Side-chain choices for a nanobody against a cytoplasmic protein

The target is a cytoplasmic protein, or possibly one domain of it: MDPAQLERLVTVVMPYGKHKGTAIADLPGNYLNWFAREGFPPGDIGRLLALMHEIDHNGLSHLLVPLRAARKG

The binder starts as this nanobody, numbered sequentially along its chain: EVQLVESGGGLVQPGRSLTLSCAASGFTSDFRFDGWYRQAPGKQRELVAAIVAILTKYADSVKGRFTISRDNAKNSIYLQMNSLRPEDTALYYCARRQRVGGIIIQVWGQGTQVTVSS

The predicted pose of the binder on its target:
Amino acid sequence: MDPAQLERLVTVVMPYGKHKGTAIADLPGNYLNWFAREGFPPGDIGRLLALMHEIDHNGLSHLLVPLRAARKG
Amino acid sequence: EVQLVESGGGLVQPGRSLTLSCAASGFTSDFRFDGWYRQAPGKQRELVAAIVAILTKYADSVKGRFTISRDNAKNSIYLQMNSLRPEDTALYYCARRQRVGGIIIQVWGQGTQVTVSS
């Protein structure tokens, strides 16, 4: 697993939809669950959404807080 | 085509150690959850330890005693179990979740028995 993928969760924003502009790591759990039920989109955004869903599903979202603090942007 | 095969279980005395191994084959990787679960007789299957990306999670009952690790070159997942107790007696399963075509699939191994005699 590539550690840079975790950093992307806090830097990449949702490019469309109800939560456009929100960092992937800040998306609500029910929104991520909707993708899990309906299918994650193809491509890079889908990979990030699926990773974030797995982190959230396992109760690990709090471990991303230091990554937000370490990145100024 | 995808398979997980556990090994390393056995009968051990309390206080001893075991290492469980899980060999994975046939997987592609967009991302991974790798986990160890256990099920004791009459109880529900419970998560013991997991790796999500580089993040690890442990059940409270095993923290400080068990360590999950992964060797990507060997496509293998390990569970080091130290200071074993009778209550650790269970059938231990490895599990992997990954994304395939937008869908999350979860695959289980057949399990390996760990028995800690009291």
């Amino acid at each position: 697993m590539d550690p840079a993928q975790l950093e992307r969760l806090v830097t990449v924003v949702m490019p469309y939809g109800k939560h456009k502009g929100t960092a992937i790591a800040d998306l609500p759990g029910n929104y991520l669950n909707w993708f899990a039920r309906e299918g994650f989109p193809p491509g890079d955004i889908g990979r990030l959404l699926a990773l974030m869903h797995e982190i959230d599903h396992n109760g690990l979202s709090h471990l991303l807080v230091p990554l937000r603090a370490a990145r100024k942007g | 085509e995808v398979q997980l095969v556990e090994s390393g279980g056995g009968l051990v005395q309390p206080g001893r150690s075991l290492t469980l191994s899980c060999a994975a084959s046939g997987f592609t990787s967009d991302f991974r959850f790798d986990g160890w679960y256990r099920q004791a007789p009459g109880k529900q299957r419970e998560l013991v330890a997991a790796i999500v990306a580089i993040l690890t999670k442990y059940a409270d009952s095993v923290k400080g005693r068990f360590t999950i690790s992964r060797d990507n070159a060997k496509n293998s997942i390990y569970l080091q179990m130290n200071s074993l107790r009778p209550e650790d007696t269970a059938l231990y399963y490895c599990a992997r979740r990954q994304r395939v075509g937008g869908i999350i699939i979860q695959v289980w191994g057949q399990g390996t028995q760990v028995t800690v005699s009291s």

All structures and binding effects here are computed estimates that experiments would have to confirm.

The starting nanobody is our first reference. Its Arg32 grazes target Met1, Arg97 forms a salt bridge with target Glu54, and Arg99 rests on target Phe40 and Arg47. Would you expect changing arginine 32 to phenylalanine, arginine 97 to glutamine and arginine 99 to tryptophan to improve, impair or maintain binding? It is predicted to impair it. No reliable bound arrangement emerges. Losing the salt bridge is a plausible cause, but the three substitutions cannot be separated.

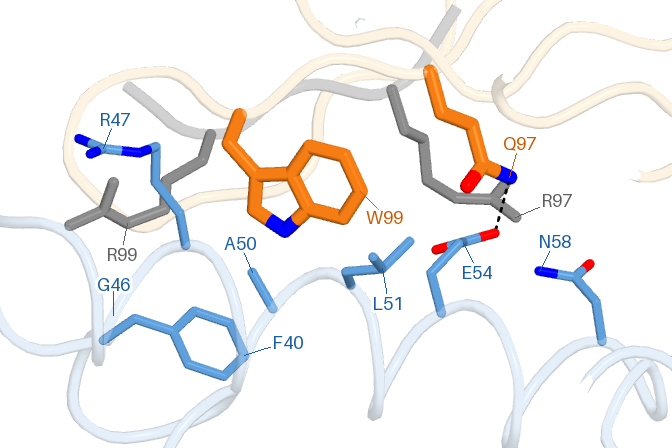
Arginine 99 to tryptophan and arginine 97 to glutamine, with old side chains gray, new ones orange, and target residues including Phe40, Arg47 and Glu54 blue. Dashes in these pictures mark polar contacts in a single prediction; only those that persist from model to model count as bonds in the text.

The binder's Ala53 touches target Met1 and Leu6, and Thr56 just reaches target Leu60. How should a variant changing alanine 53 to leucine, threonine 56 to valine and the salt-bridging arginine 97 to asparagine rank? Below the reference in predicted binding. Its position on the target is uncertain. Both rounds so far remove the charge facing target Glu54, a suggestive overlap.

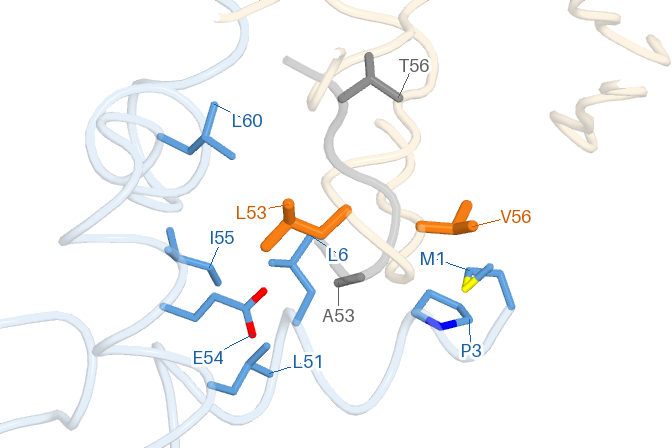
Alanine 53 to leucine and threonine 56 to valine, near target Met1, Leu6 and Leu60.

The binder's Val52 sits among target Glu54, Ile55, Asn58 and Leu60. Which word fits binding after changing valine 52 to isoleucine, stronger or weaker? Weaker, by prediction. The variant cannot be placed with confidence, so no contacts explain the cost of one extra carbon here.

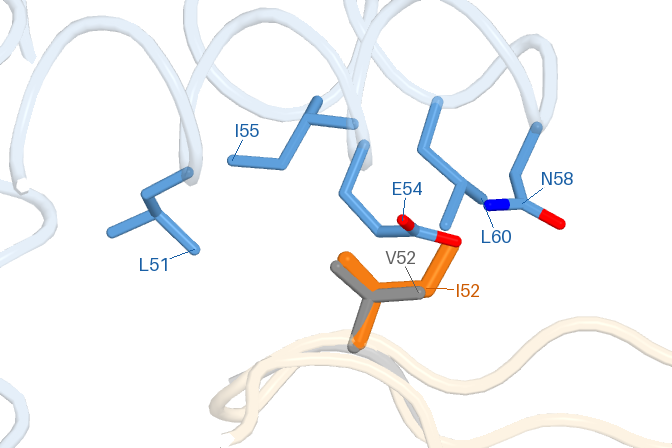
Valine 52 to isoleucine, overlaid on the earlier design's pose beside target Glu54, Ile55, Asn58 and Leu60.

The binder's Ile104 lies against target Phe40. If we change isoleucine 104 to arginine, do we lose affinity? Yes, predicted affinity falls. There is no dependable model of the complex, but a compact hydrocarbon probably suits this aromatic surface better than a long, charged chain.

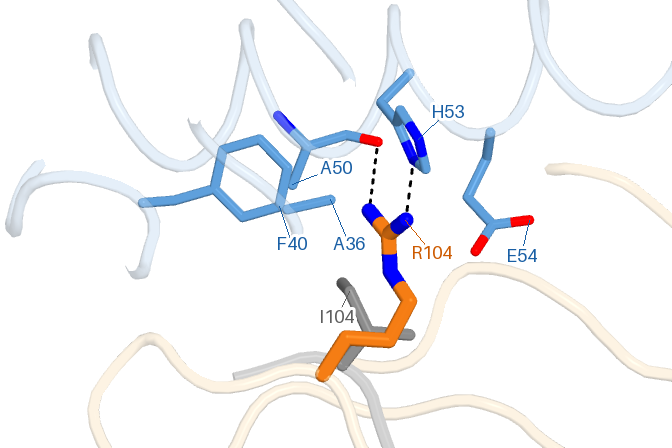
Isoleucine 104 to arginine, near target Phe40, His53 and Glu54.

The binder's Arg99 contacts target Phe40 and Arg47, while Ile103 only brushes target Gly39. Does changing arginine 99 to leucine and isoleucine 103 to tyrosine improve, impair or maintain binding? It improves computed binding, and this variant becomes the reference.

Leu99 keeps both neighbors and adds target Ala50. Tyr103 lies along target Glu38 and Gly39 and hydrogen-bonds to the Glu38 backbone, while binder Lys57 loses its packing against target Asn58. Leucine may help by covering nonpolar surface without putting a positive charge beside target Arg47, though either substitution could account for the gain.

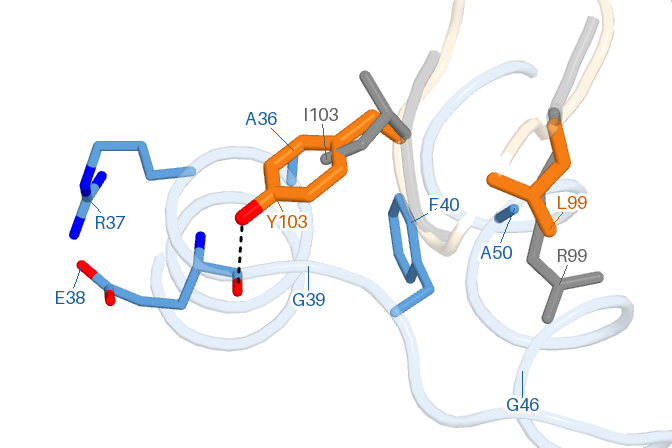
Arginine 99 to leucine and isoleucine 103 to tyrosine, near target Glu38, Gly39, Phe40 and Ala50.

The ring of binder Phe33 leans on target Glu54 and Asn58. Where does changing phenylalanine 33 to arginine place the design? Far below the reference in predicted binding. No convincing complex results, so a nearby glutamate is evidently not reason enough to introduce a positive charge.

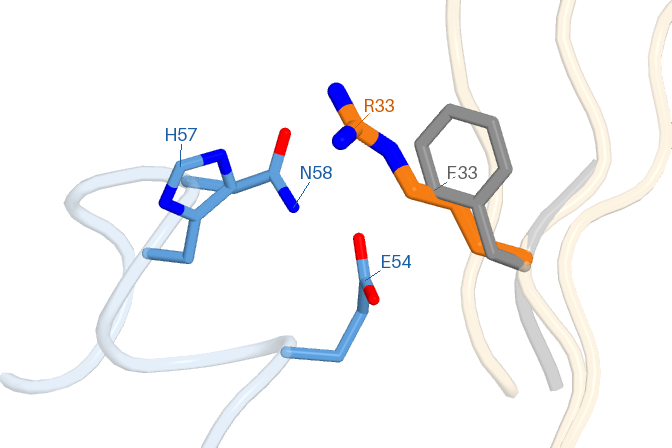
Phenylalanine 33 to arginine, overlaid on the earlier design's pose beside target Glu54, His57 and Asn58.

In the current reference, Ala53 touches target Leu6. Is binding stronger or weaker on changing alanine 53 to leucine alone? Neither; it is predicted to be about equal, and alanine stays. Leucine also reaches target Met1 and Leu51, but binder Val52 loses contact with target Ile55 and Asn58. The gain and loss may cancel.

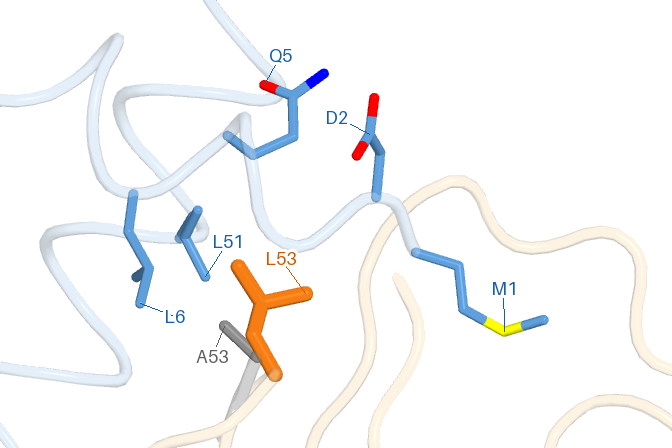
Alanine 53 to leucine, near target Met1, Leu6 and Leu51.

Return to binder Phe33, against target Glu54 and Asn58. If we change phenylalanine 33 to asparagine, do we lose affinity? Yes, computed affinity falls steeply. The binding geometry is unresolved. Asparagine can form hydrogen bonds, but it apparently offers nothing in this setting to replace the ring's packing.

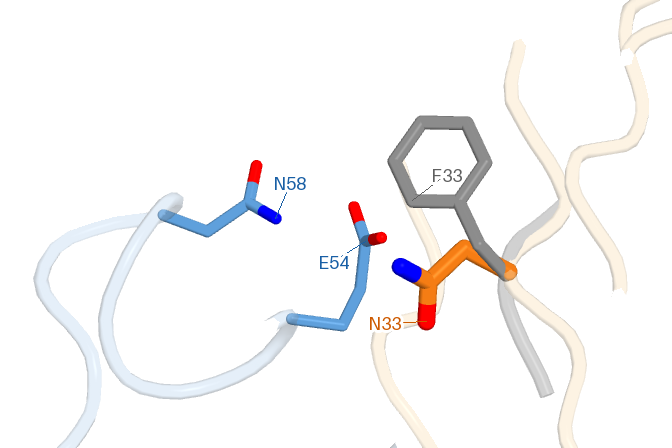
Phenylalanine 33 to asparagine, overlaid on the earlier design's pose beside target Glu54 and Asn58.

The binder's Arg97 still pairs with target Glu54. Should changing arginine 97 to proline improve, impair or maintain binding? It is expected to impair it severely. The variant finds no well-defined position on the target. Proline removes the salt bridge and also constrains the backbone, so both lost charge and an altered CDR3 loop may contribute.

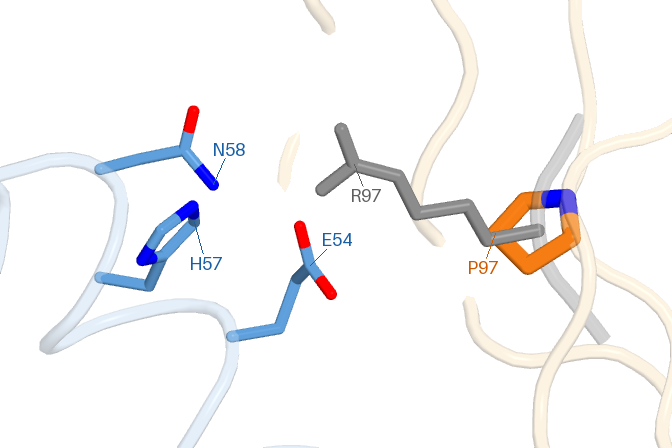
Arginine 97 to proline, overlaid on the earlier design's pose beside target Glu54, His57 and Asn58.

The binder's Arg32 now contacts target Met1 and Leu51, Ala53 meets target Leu6, and Leu99 covers target Phe40, Arg47 and Ala50. How does changing arginine 32 to histidine, alanine 53 to tyrosine and leucine 99 to glutamine rank? Far below the reference in modelled binding. Without a trustworthy structure, crowding by tyrosine and a polar group at 99 are only possible causes.

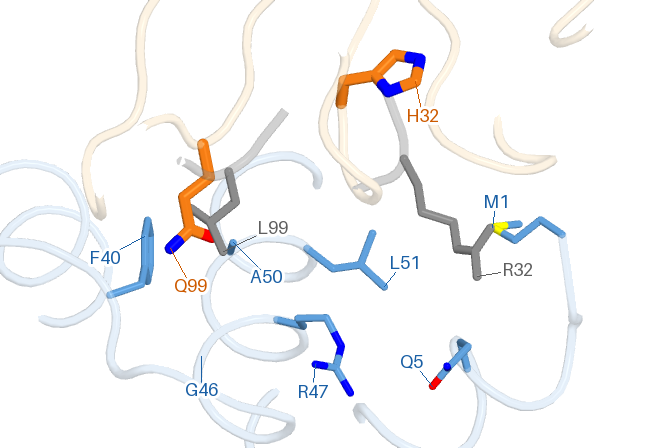
Leucine 99 to glutamine and arginine 32 to histidine, near target Met1, Phe40, Arg47 and Leu51.

The binder's Leu55 nestles among target Leu6, Ile55, Leu60 and Leu63, while Leu99 occupies the patch by target Phe40. Is binding stronger or weaker after changing leucine 55 to threonine and leucine 99 to serine? Much weaker, the prediction says. No clear binding mode remains. Short polar side chains probably leave both hydrophobic patches poorly covered, although their separate costs are unknown.

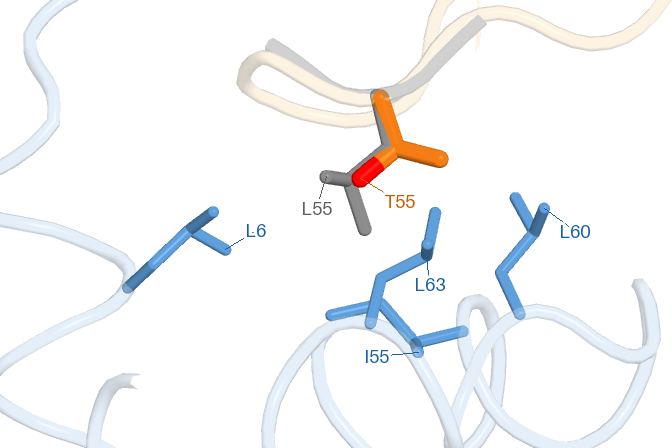
Leucine 55 to threonine, overlaid on the earlier design's pose beside target Leu6, Ile55, Leu60 and Leu63.

The binder's Phe31 presses against target Ala50 and Glu54. If we change phenylalanine 31 to isoleucine, do we lose affinity? No, we are predicted to gain it, and Ile31 joins the reference. Isoleucine itself only skims target Met1, but binder Arg32 now reaches target Ala50. Removing the ring may let its neighbor settle more favorably.

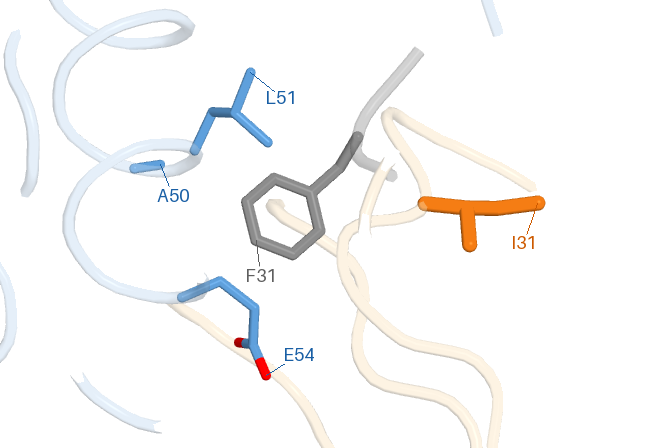
Phenylalanine 31 to isoleucine, near target Ala50, Leu51 and Glu54.

The binder's Ala53 now lightly touches target Met1, Leu6 and Leu51, and Tyr103 hydrogen-bonds to the backbone of target Glu38. Will changing alanine 53 to valine and tyrosine 103 to histidine improve, impair or maintain binding? Predicted binding is maintained, and the reference stands. Valine fits more closely against those three neighbors, but histidine loses the hydrogen bond. Binder Val52 and Ile54 also lose contact with target Ile55 and Met1, respectively, so the effects may offset one another.

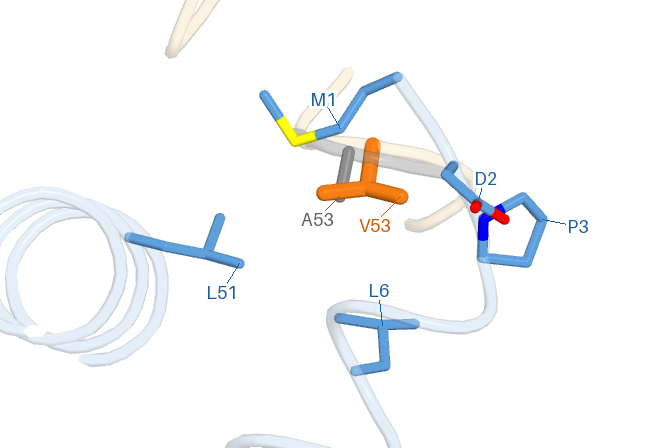
Alanine 53 to valine, near target Met1, Leu6 and Leu51.

The binder's Arg32, Phe33 and Val52 all contact target Glu54. Arg32 also meets target Ala50, Phe33 target Asn58, and Val52 target Ile55 and Leu60. How should we rank changing arginine 32 to leucine, phenylalanine 33 to threonine and valine 52 to isoleucine? Above the reference in computed binding, and all three are carried forward.

Leu32 keeps the arginine's contacts, Thr33 hydrogen-bonds to target Glu54, and Ile52 fits against target Glu54, Ile55 and Asn58. Binder Ala53 gains packing with target Met1 and Leu6, as does Arg97 with target Glu54. Recall that Ile52 alone fares worse in the starting design. A smaller neighbor at 33 may make room for it, with threonine supplying a bond that arginine and asparagine perhaps cannot position. The background has changed too, so no single substitution earns the credit.

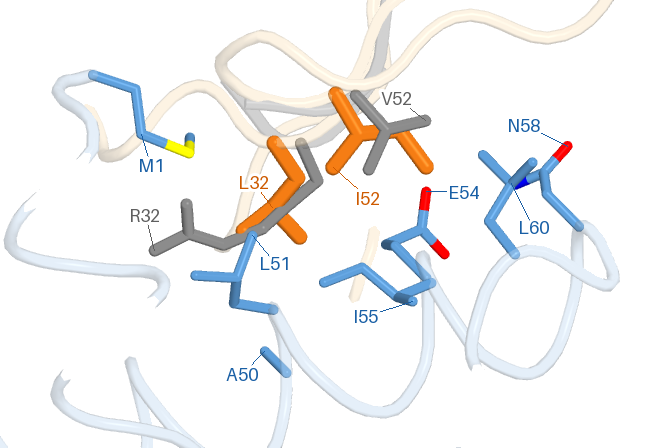
Valine 52 to isoleucine and arginine 32 to leucine, near target Ala50, Glu54, Ile55 and Asn58.

The binder's Gly102 shares a backbone-to-backbone hydrogen bond with target Phe40. Does changing glycine 102 to tyrosine make binding stronger or weaker? Neither; the prediction is about equal, so glycine stays. The bond survives, tyrosine meets target Gly39 and Pro42, and binder Leu32 reaches target Leu51. These added contacts bring no evident benefit, suggesting that the backbone matters most here.

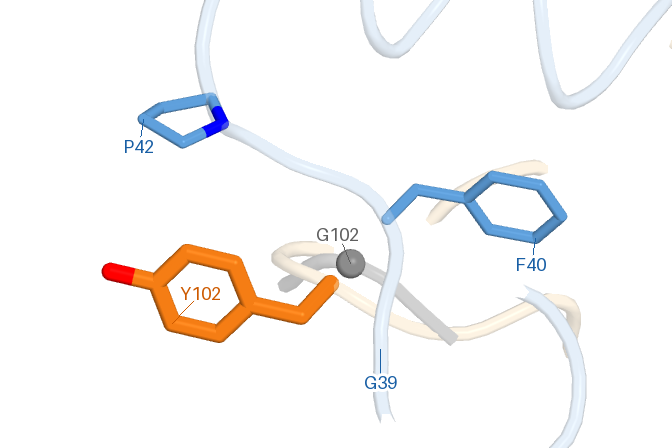
Glycine 102 to tyrosine, near target Gly39, Phe40 and Pro42.

The binder's Tyr103 lies on target Glu38 and Gly39, bonded to the Glu38 backbone. If we change tyrosine 103 to arginine, do we lose affinity? No, predicted affinity is kept, and the reference is unchanged. Arginine hydrogen-bonds to the backbone of target Arg37 instead, while binder Ile104 loses contact with target His53. One bond may stand in for the other.

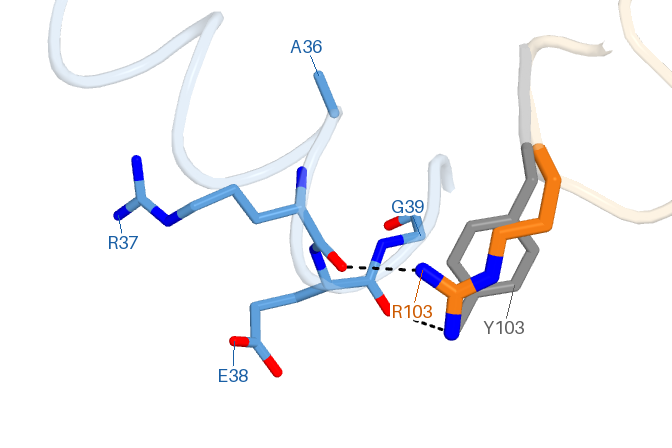
Tyrosine 103 to arginine, near target Arg37, Glu38 and Gly39.

The binder's Lys57 runs along target Asn58 and Leu60 and hydrogen-bonds to the Asn58 backbone, as Tyr103 does to that of target Glu38. Would changing lysine 57 to tyrosine and tyrosine 103 to valine improve, impair or maintain binding? It impairs modelled binding. Tyr57 retains only target Leu60, Val103 makes no lasting contact, and binder Ile104 loses target His53 and Glu54. Giving up both hydrogen bonds and this packing probably explains the decline.

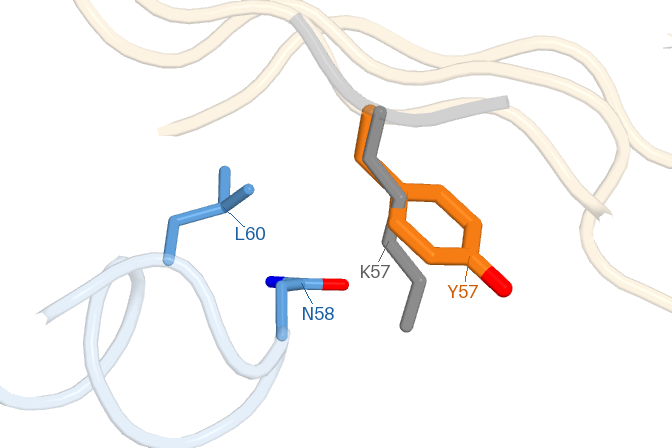
Lysine 57 to tyrosine, near target Asn58 and Leu60.

The binder's Asp30 touches target Arg47, and Tyr103 still engages target Glu38 and Gly39. Where does changing aspartate 30 to tyrosine and tyrosine 103 to threonine rank? Level with the reference in predicted binding, so neither is kept. Tyr30 contacts target Met1 and Arg47 and hydrogen-bonds to target Gln5, while Thr103 has no stable partner. Binder Leu32 gains target Leu51, and Ile104 loses target His53. The new contacts may compensate, or position 103 may simply contribute little.

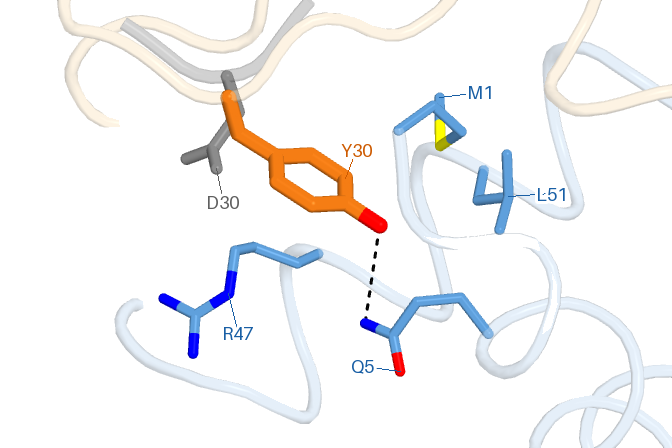
Aspartate 30 to tyrosine, near target Met1, Gln5 and Arg47.

The best design overall carries Ile31, Leu32, Thr33, Ile52, Leu99 and Tyr103. It ranks far above the start in predicted binding, and its interface is modelled with confidence.

Its sequence is: EVQLVESGGGLVQPGRSLTLSCAASGFTSDILTDGWYRQAPGKQRELVAAIIAILTKYADSVKGRFTISRDNAKNSIYLQMNSLRPEDTALYYCARRQLVGGYIIQVWGQGTQVTVSS

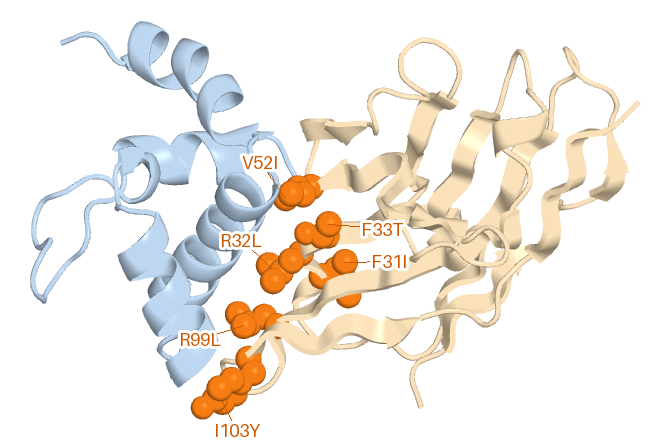
The whole final complex, with the target pale blue, the binder pale orange and side chains that differ from the start as orange spheres.

What, then, does this target want? The predictions favor aliphatic side chains on two hydrophobic patches. The binder's Ile54 and Leu55 together cover target Pro3, Leu6, Ile55 and Leu63, with alanine sufficient at binder position 53. The binder's Leu99 and Ile104 meet target Phe40. Between the patches, target Glu54 takes a salt bridge from binder Arg97 and a hydrogen bond from Thr33, flanked by Leu32 and Ile52. These last three are supported only as a set.

At the edges, the predictions favor keeping the hydrogen bonds from binder Lys57 and the main chain at 102 to the target's backbone. Binder position 103 is more forgiving, and extra bulk at 30, 53 or 102 shows no net gain. The changes to avoid are replacing Arg97, making Leu55 and Leu99 small and polar together, putting arginine at 104 or arginine or asparagine at 33, and dropping the hydrogen bonds at 57 and 103 at once.